The target is SH3 domain-binding glutamic acid-rich-like protein 3 from Percomorphaceae, and the sequence used may cover only one domain.

Target sequence: MQDGKLCPNLFTLSASSSLHTSRQDTAAFSVFFFTKTCFYLYWKITFKMAEKTVSVYMASVSGSLEMKKSQDRIFSVLSSKKIPFKAVDITQDSEYKDLMRKIAGNPTALPPQICNGDQYCGDFAAFENAVELNQLEQFLKL

The binder is an antibody Fv, starting from: VH: QVQLQESGPGLVKPSQTLSLTCSFSGFSLSDRPYAIGWIRQPSGKGLEWLAHIFSSGKTHYNPSLKSRLTISKDTSKNQVSLKITSVTAADTAVYFCARAGGLASGFESWGQGTLVTVSS VL: DIQMTQSTSSLSASVGDRVTITCRASQSVSYGVNWYQQKPGKAVKLLIYWASQLESGVPSRFSGSGSGTDYTLTISSLQQEDFATYFCQQSVGSVLTFGQGTKLEIK

The predicted pose of the binder on its target:
């Protein structure tokens, strides 16, 4: 395991500020070393969870007005509620469409589709139901 | 840590071919869909998008440079290259490469840029 | 091609000021506007994407807004490190285009 190389911030534990003159210096170092290892694993898990970003798969060149309205509605709601999200335009390259369909588990899925990382949240109809039921955070798996 | 670095000749004579290489680290084009783009900036002027290539190998070019551009990738070397044929003084600029996880959400990581001067 | 116009080429402001930079598209871009910061000798930095989304690691004093053709970047309380050139960029069209830039200078 390469723990020492991936500990991104050994000194965020405030080595200068948390290192006090208690008789626990060896125990504090052992706890610091274990917490460093735990912070590395926690950081890796937290970083993975922090990378869990709401993604809205969309088509910028849409063949239907309904699709455009649905996409704009999603963007407007997420922005007004200050929920961070990434727009992923499937018309840029077919690999983005393939990824959307893989996450949705539906080989014919059409935008908009809403995901959190590699977890599927739902389509526009499911999104609107979640908004109406005041369950948007649950729907987004936040 | 995601890093991109441009390399190029510095000085090119008119009518020659300009070759640029973007070397990157901290990610691979095989990890997920990305685009690597080339953007240039003449001295004291704005930014001009030139081309981009997706992880899939699909390419897009600025039509204003017609067919003078060729973008290619080498996924195993973490490199993307740009060639510009028949250069003139108008091609003098700082050249940047940049990564986009999806172009709709912009280029989130840029190189420092490399100056290329076309001198008669 | 969609033209992006930043009507103000330079702006003077003081530390602590609220600054707004505007960008107009020649046709609707449906939130597909990104904002970048450029300082001499440094890599270009993405600040705001998709009109209003704050890029990770960017201070919360930066915000974006707009719709249709009109978009703005706002710095709520200007800091010393914010003096730079700012570019808008649209990514809806097949040709990606930038505004010409707005240089933010110390007053």
């Amino acid at each position: 395991m390469q723990d020492g190389k991936l500990c991104p911030n050994l000194f965020t534990l405030s080595a200068s500020s948390s290192l006090h003159t208690s008789r626990q210096d060896t125990a504090a170092f052992s706890v610091f070393f274990f917490t460093k290892t735990c912070f590395y694993l926690y950081w890796k898990i937290t970083f993975k969870m922090a990378e869990k970003t709401v993604s809205v798969y969309m088509a910028s060149v849409s063949g239907s007005l309904e699709m455009k309205k649905s996409q704009d509605r999603i963007f407007s709601v997420l922005s007004s509620k200050k929920i961070p999200f990434k727009a992923v335009d499937i018309t840029q390259d077919s690999e983005y469409k393939d990824l959307m369909r893989k996450i949705a588990g539906n080989p014919t899925a059409l935008p908009p589709q809403i995901c959190n990382g590699d977890q599927y949240c739902g389509d526009f109809a499911a999104f609107e139901n979640a908004v109406e039921l005041n369950q948007l955070e649950q729907f987004l798996k936040l | 840590q995601v890093q991109l670095q441009e390399s190029g000749p510095g000085l090119v004579k008119p009518s020659q071919t300009l070759s640029l290489t973007c070397s990157f680290s901290g990610f691979s084009l095989s990890d997920r869909p990305y685009a690597i783009g080339w953007i240039r900036q003449p001295s004291g002027k704005g930014l001009e998008w030139l081309a981009h290539i997706f992880s899939s190998g699909k390419t897009h070019y600025n039509p204003s440079l017609k067919s003078r551009l060729t973008i290619s990738k080498d996924t195993s070397k973490n490199q993307v290259s740009l060639k510009i044929t028949s250069v003139t003084a108008a091609d003098t600029a700082v050249y940047f490469c940049a990564r986009a996880g999806g172009l709709a959400s912009g280029f989130e990581s840029w190189g420092q840029g490399t100056l290329v001067t076309v001198s008669s | 091609d969609i033209q992006m116009t930043q009507s103000t080429s330079s702006l003077s402001a003081s530390v602590g000021d609220r600054v707004t930079i505007t960008c107009r598209a020649s046709q609707s871009v449906s939130y597909g506007v990104n904002w970048y910061q450029q300082k001499p000798g440094k890599a270009v930095k993405l600040l705001i994407y998709w009109a209003s989304q704050l890029e990770s690691g960017v201070p919360s004093r930066f915000s974006g807004s707009g719709s249709g053709t009109d978009y703005t970047l706002t710095i709520s309380s200007l800091q010393q490190e914010d003096f730079a050139t700012y570019f808008c960029q649209q990514s809806v069209g097949s040709v990606l285009t930038f505004g010409q830039g707005t240089k933010l200078e110390i007053k």

The target site includes strand residues M58, K86 and A87 and loop residues S60 and F85. One helical stretch contributes D72, F75, S76 and S79, and an acidic, largely helical stretch runs from Q92 to L99. Numbering is sequential along each chain and follows no antibody scheme. Nothing here is measured; both structures and outcomes are computed predictions. Each step is compared with its parent, the best design so far.

Step 1. Relative to the parent, heavy-chain A to Y at position 100 is predicted to bind far worse. The alanine, in CDR-H3, only grazes target Y96, and the variant cannot be placed reliably. There may be too little room for a ring. Alanine stays.

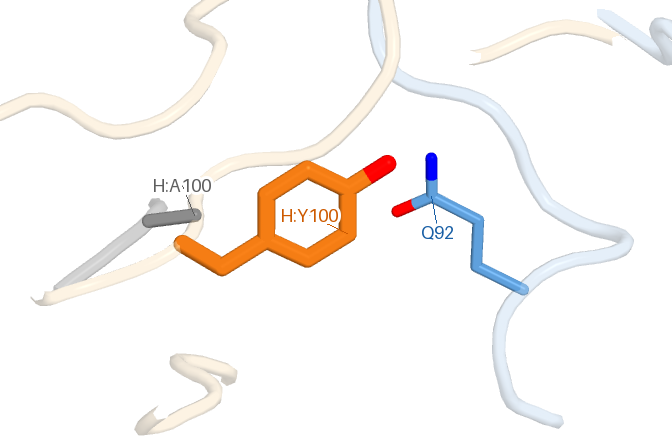
Heavy-chain A to Y at position 100, overlaid on the parent's pose near target Q92, with the old side chain gray, the new one orange and the target blue. Only one of the repeated predictions is pictured each time, with dashes for its possible hydrogen bonds; the text counts only contacts that most of the models share.

Step 2. The mutant has heavy-chain P to A at position 33; predicted target binding is diminished. This CDR-H1 proline rests against target E95, Y96 and L99, while the alanine variant's pose is uncertain. The ring plausibly supplies both packing surface and loop stiffness, and it is retained.

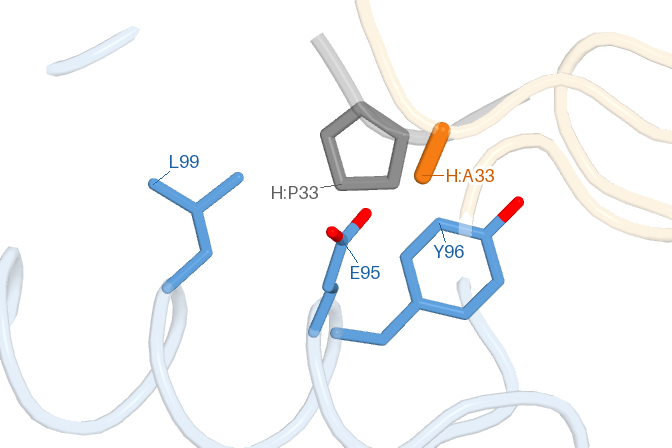
Heavy-chain P to A at position 33, with target E95, Y96 and L99.

Step 3. What heavy-chain S to R at position 55 does to predicted binding is strengthen it greatly. Serine in CDR-H2 hardly reaches target E95, whereas the long, positive arginine forms a salt bridge with it, the likely source of the gain. Elsewhere, heavy-chain H60 gains a hydrogen bond to the target Q92 backbone, and light-chain Y31 meets target D72. The backbone bond to target Y96 passes from heavy-chain G101 to P33, and light-chain Y49 loses its bond to target F85. This variant becomes the parent.

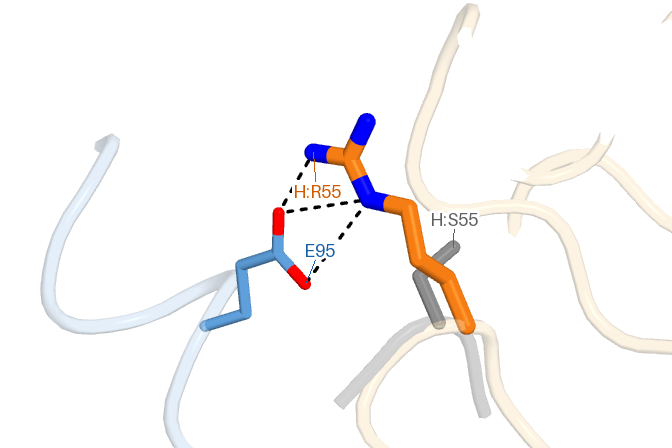
Heavy-chain S to R at position 55, with target E95.

Step 4. Relative to the parent, light-chain Y to G at position 31 is expected to bind much worse. The CDR-L1 tyrosine lies against target D72, F75 and S76, and glycine holds no lasting contact. Uncovering this helical patch probably accounts for the drop. Tyrosine stays.

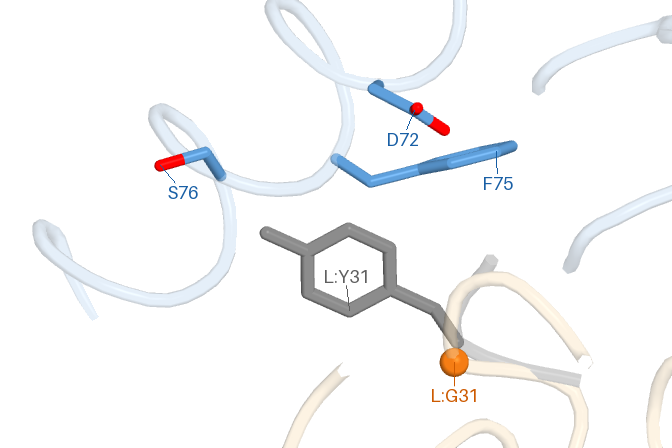
Light-chain Y to G at position 31, with target D72, F75 and S76.

Step 5. The mutant has heavy-chain H to L at position 60; modelled binding is sharply diminished. Leucine cannot make the CDR-H2 histidine's hydrogen bond to the target Q92 backbone and merely brushes that residue. Heavy-chain A104 also leaves target A87 as heavy-chain L103 meets target V88, so the cost may lie partly in disturbed CDR-H3 packing. The replacement is dropped.

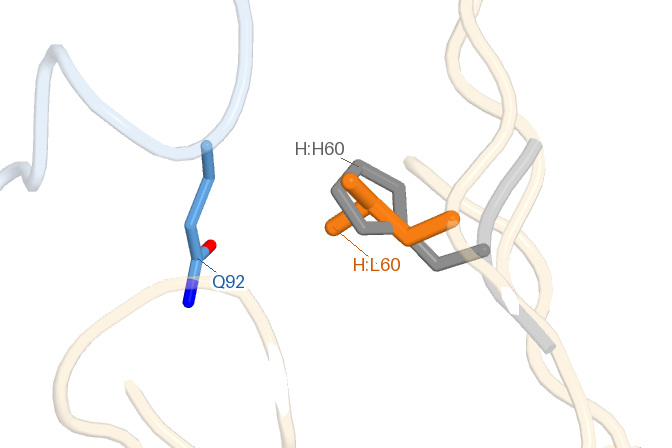
Heavy-chain H to L at position 60, with target Q92.

Step 6. What heavy-chain F to G at position 54 and G to D at position 101 do to computed binding is weaken it greatly. Glycine gives up the CDR-H2 ring's packing against target Q92, D93 and Y96. In CDR-H3, aspartate trades a faint touch on target Y96 for a salt bridge and backbone hydrogen bond to target K86. The lost ring may outweigh these, although the replacements are not tested separately. Neither is kept.

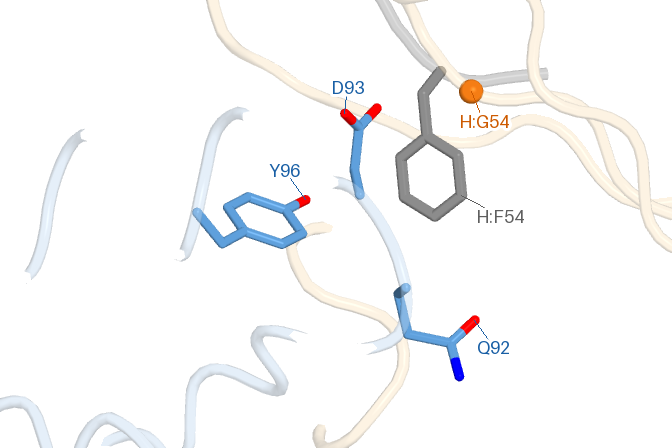
Heavy-chain F to G at position 54, with target Q92, D93 and Y96.

Step 7. Relative to the parent, heavy-chain S to Y at position 56 with K to Q at position 58 is predicted to bind worse. Tyrosine exchanges a hydrogen bond to target D93 for packing against E95. Glutamine loses the lysine's bond to the target Q92 backbone and scarcely reaches D93. Removing hydrogen bonds and a positive charge from CDR-H2 may suit this acidic surface poorly. The parent stands.

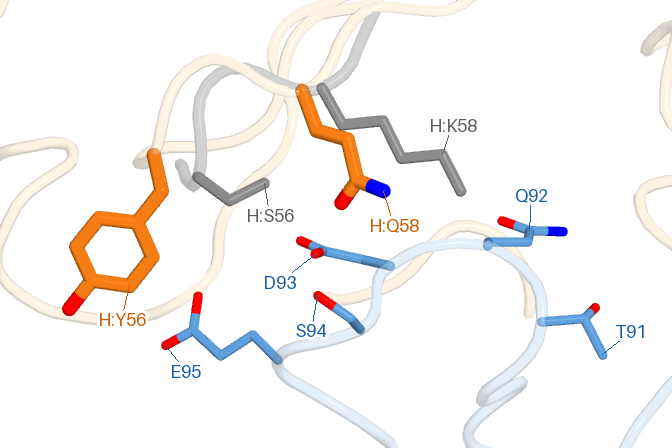
Heavy-chain S to Y at position 56 and K to Q at position 58, with target T91 through E95.

Step 8. The mutant has heavy-chain R to H at position 55 and light-chain S to W at position 91; predicted binding is greatly diminished. The salt bridge to target E95 becomes a hydrogen bond. In CDR-L3, where serine only skims target Q92, tryptophan presses against target M58, D89 and Q92. Lost charge or added bulk could be responsible, and both replacements are dropped.

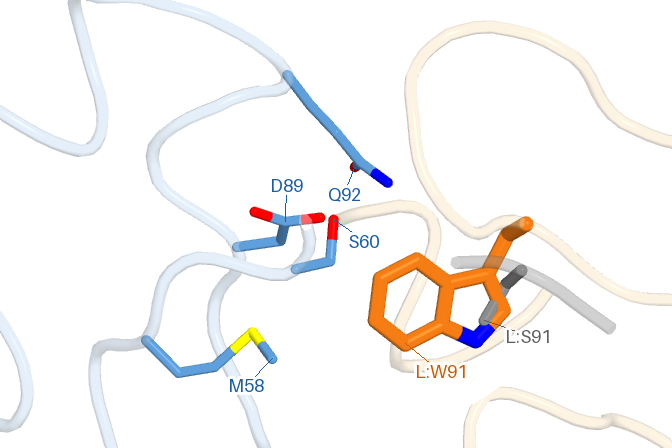
Light-chain S to W at position 91, with target M58, S60, D89 and Q92.

Step 9. What heavy-chain P to Y at position 33 and light-chain Q to L at position 53 do to modelled binding is weaken it severely. The proline sits against target E95 and Y96. The CDR-L2 glutamine hydrogen-bonds to the target F85 backbone, which a leucine side chain cannot do. Without a dependable pose for the variant, the cause remains open. Neither is kept.

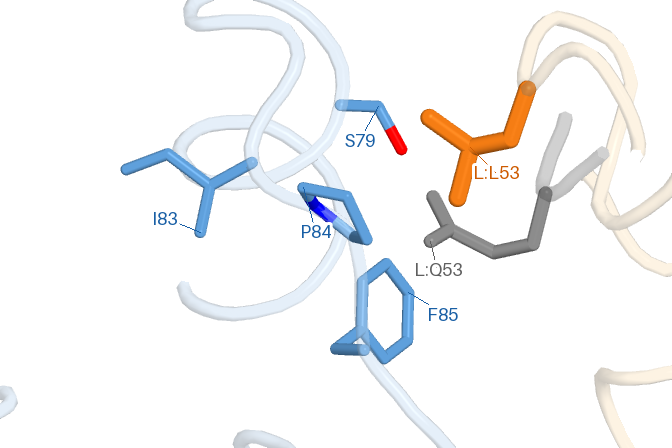
Light-chain Q to L at position 53, with target S79, I83, P84 and F85.

Step 10. Relative to the parent, heavy-chain A to G at position 104 with light-chain Y to K at position 31 is expected to bind far worse. The pair removes a CDR-H3 methyl group at target A87 and the ring covering target D72, F75 and S76. Lost packing is a reasonable guess, but the new pose is too uncertain to read. The parent stands.

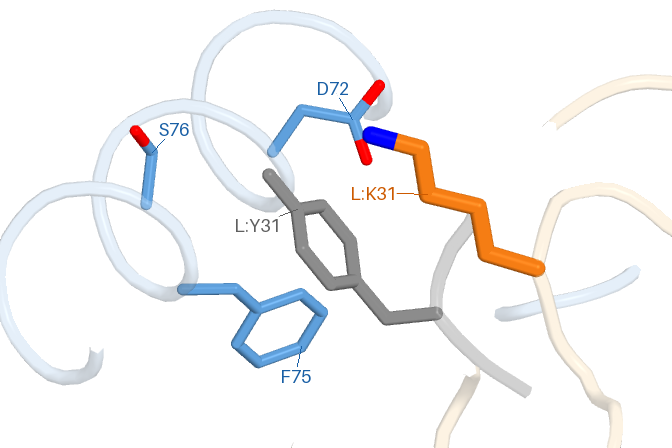
Light-chain Y to K at position 31, with target D72, F75 and S76.

Step 11. The mutant has heavy-chain S to R at position 56 and H to N at position 60; predicted binding is enhanced. Arginine replaces the serine's hydrogen bond to target D93 with salt bridges to E95 and D98. Asparagine gives up the bond to target Q92 and has no stable contact. The added charge pairing probably offsets that loss, though neither replacement is isolated. Both carry forward.

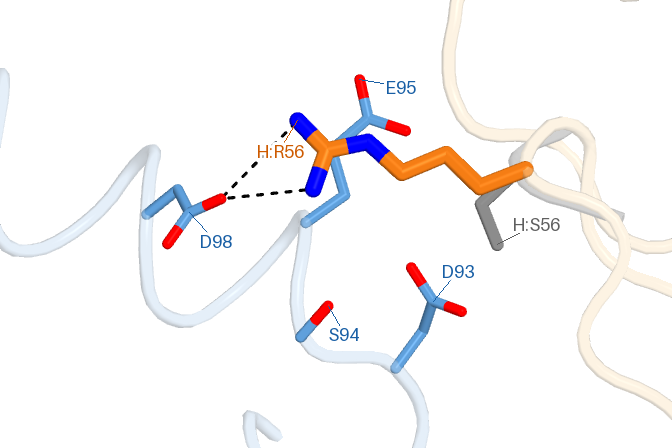
Heavy-chain S to R at position 56, with target D93, S94, E95 and D98.

Step 12. What heavy-chain R to N at position 55 does to computed binding is weaken it greatly. Neutral asparagine hydrogen-bonds to target E95 but cannot form the salt bridge. Together with the serine and histidine variants, this suggests that charge and reach matter here, even with another arginine next door. Arginine stays.

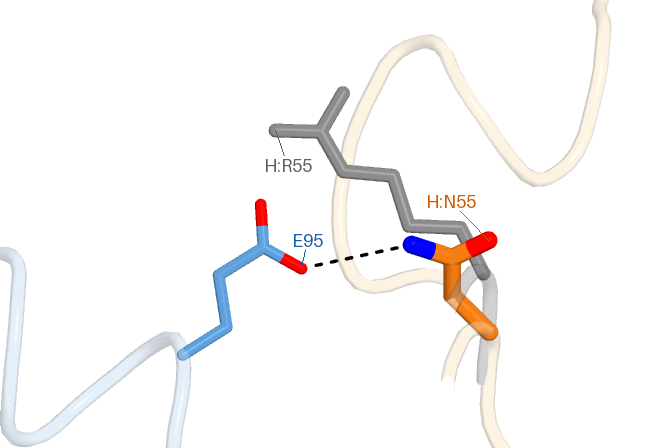
Heavy-chain R to N at position 55, with target E95.

Step 13. Relative to the parent, light-chain Q to N at position 53 with V to W at position 92 is predicted to bind better. The shorter amide keeps its packing and hydrogen bond at target F85. In CDR-L3, valine contacts target S60, while tryptophan also covers the nonpolar M58. Light-chain S30 gains a hydrogen bond to target D72, and light-chain Y31 regains target S76, lost in step 11. Broader packing may explain the gain, but it belongs to the pair. Both carry forward.

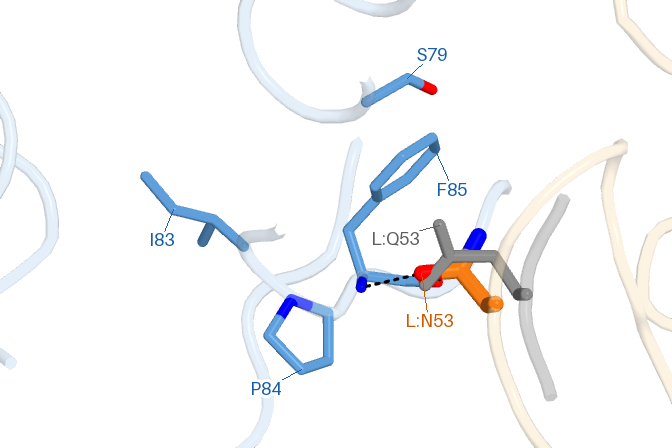
Light-chain Q to N at position 53, with target S79, I83, P84 and F85.

Step 14. The mutant has heavy-chain R to D at position 56 and light-chain Y to W at position 31; modelled binding is diminished. Aspartate hydrogen-bonds to target S94 but loses both salt bridges and puts negative charge beside target E95. Heavy-chain F54 also slips off target Q92 and Y96. Tryptophan keeps the tyrosine's contacts with target F75 and S76, making charge reversal the likelier cause. Neither is kept.

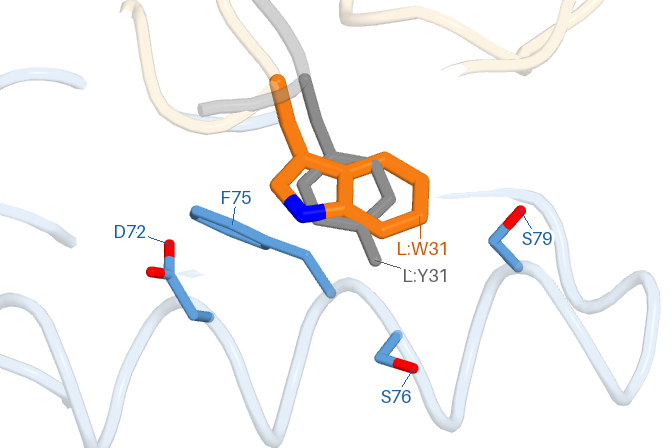
Light-chain Y to W at position 31, with target D72, F75, S76 and S79.

Step 15. What light-chain N to G at position 53 does to predicted binding is weaken it. Glycine loses both the packing against target F85 and the hydrogen bond to its backbone, suggesting that the amide helps anchor CDR-L2. Asparagine stays.

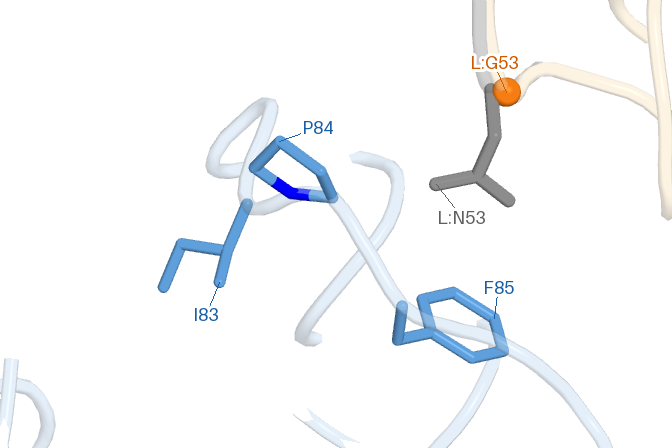
Light-chain N to G at position 53, with target I83, P84 and F85.

Step 16. Relative to the parent, heavy-chain F to Q at position 54 with L to T at position 103 is expected to bind far worse. Glutamine only brushes target Q92 and D93 and misses Y96. Threonine contacts target V88 in place of Q92, and heavy-chain A104 loses target A87. Both replacements thin the packing around target Q92, which may explain the result. Both are dropped.

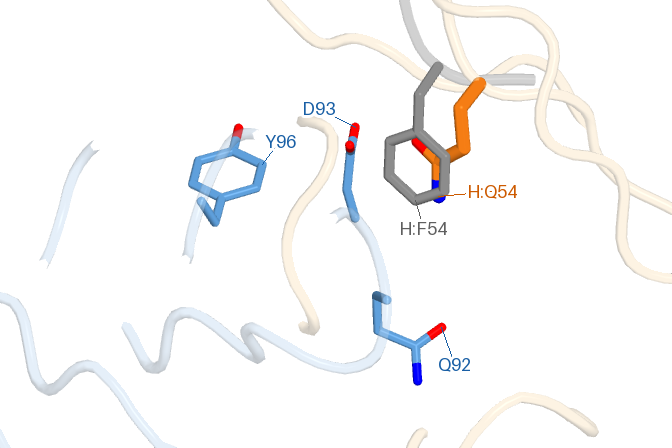
Heavy-chain F to Q at position 54, with target Q92, D93 and Y96.

Step 17. The mutant has heavy-chain F to V at position 54 and S to D at position 105; computed binding is greatly diminished. Valine keeps none of the ring's contacts, perhaps because it is too short, and aspartate loses the CDR-H3 serine's hydrogen bond to the target A87 backbone. The binder shifts, and light-chain G93 loses its backbone bonds to target S60 and Q92. Either replacement could be responsible, and the parent stands.

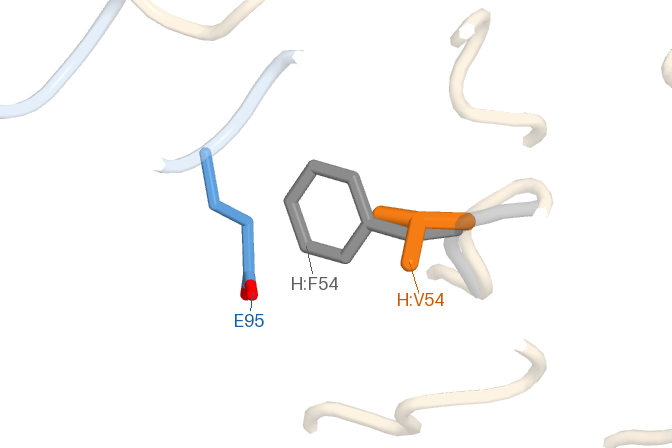
Heavy-chain F to V at position 54, with the parent overlaid on the new pose near target E95.

The best design overall comes from step 13 and is predicted to bind far better than the start, with a confidently modelled interface. Its new residues are heavy-chain R55, R56 and N60 and light-chain N53 and W92.

Final sequence: VH: QVQLQESGPGLVKPSQTLSLTCSFSGFSLSDRPYAIGWIRQPSGKGLEWLAHIFRRGKTNYNPSLKSRLTISKDTSKNQVSLKITSVTAADTAVYFCARAGGLASGFESWGQGTLVTVSS VL: DIQMTQSTSSLSASVGDRVTITCRASQSVSYGVNWYQQKPGKAVKLLIYWASNLESGVPSRFSGSGSGTDYTLTISSLQQEDFATYFCQQSWGSVLTFGQGTKLEIK

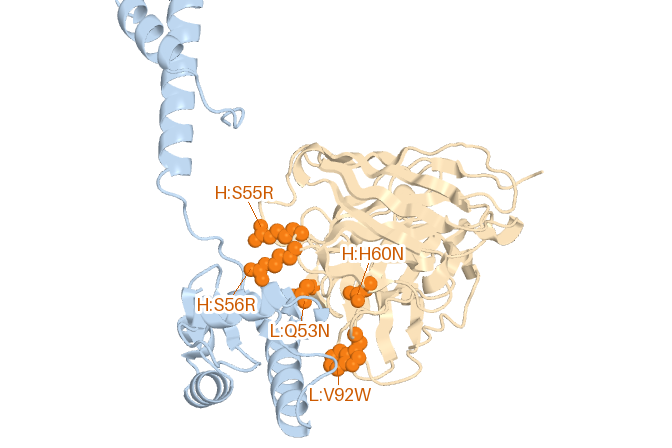
The final complex, with the target pale blue, the binder pale orange and side chains that differ from the start as orange spheres.

Against this target, the predictions favor long, positive side chains at heavy-chain positions 55 and 56, facing target E95 and D98, with the clearest evidence at 55. Beside them, they favor heavy-chain P33 against target E95 and Y96. An aromatic ring at heavy-chain position 54, over target Q92, D93 and Y96, also appears preferred, though it is tested only in pairs.

On the light chain, the predictions favor an aromatic at position 31 against target F75 and S76, an amide at 53 for the target F85 backbone, and possibly a large ring at 92 over target M58. They disfavor trimming contact side chains to glycine, tyrosine at heavy-chain position 100 and leucine at heavy-chain position 60. Paired replacements also argue against negative charge beside target E95 and against disturbing heavy-chain L103, A104 and S105, which hold target Q92 and A87.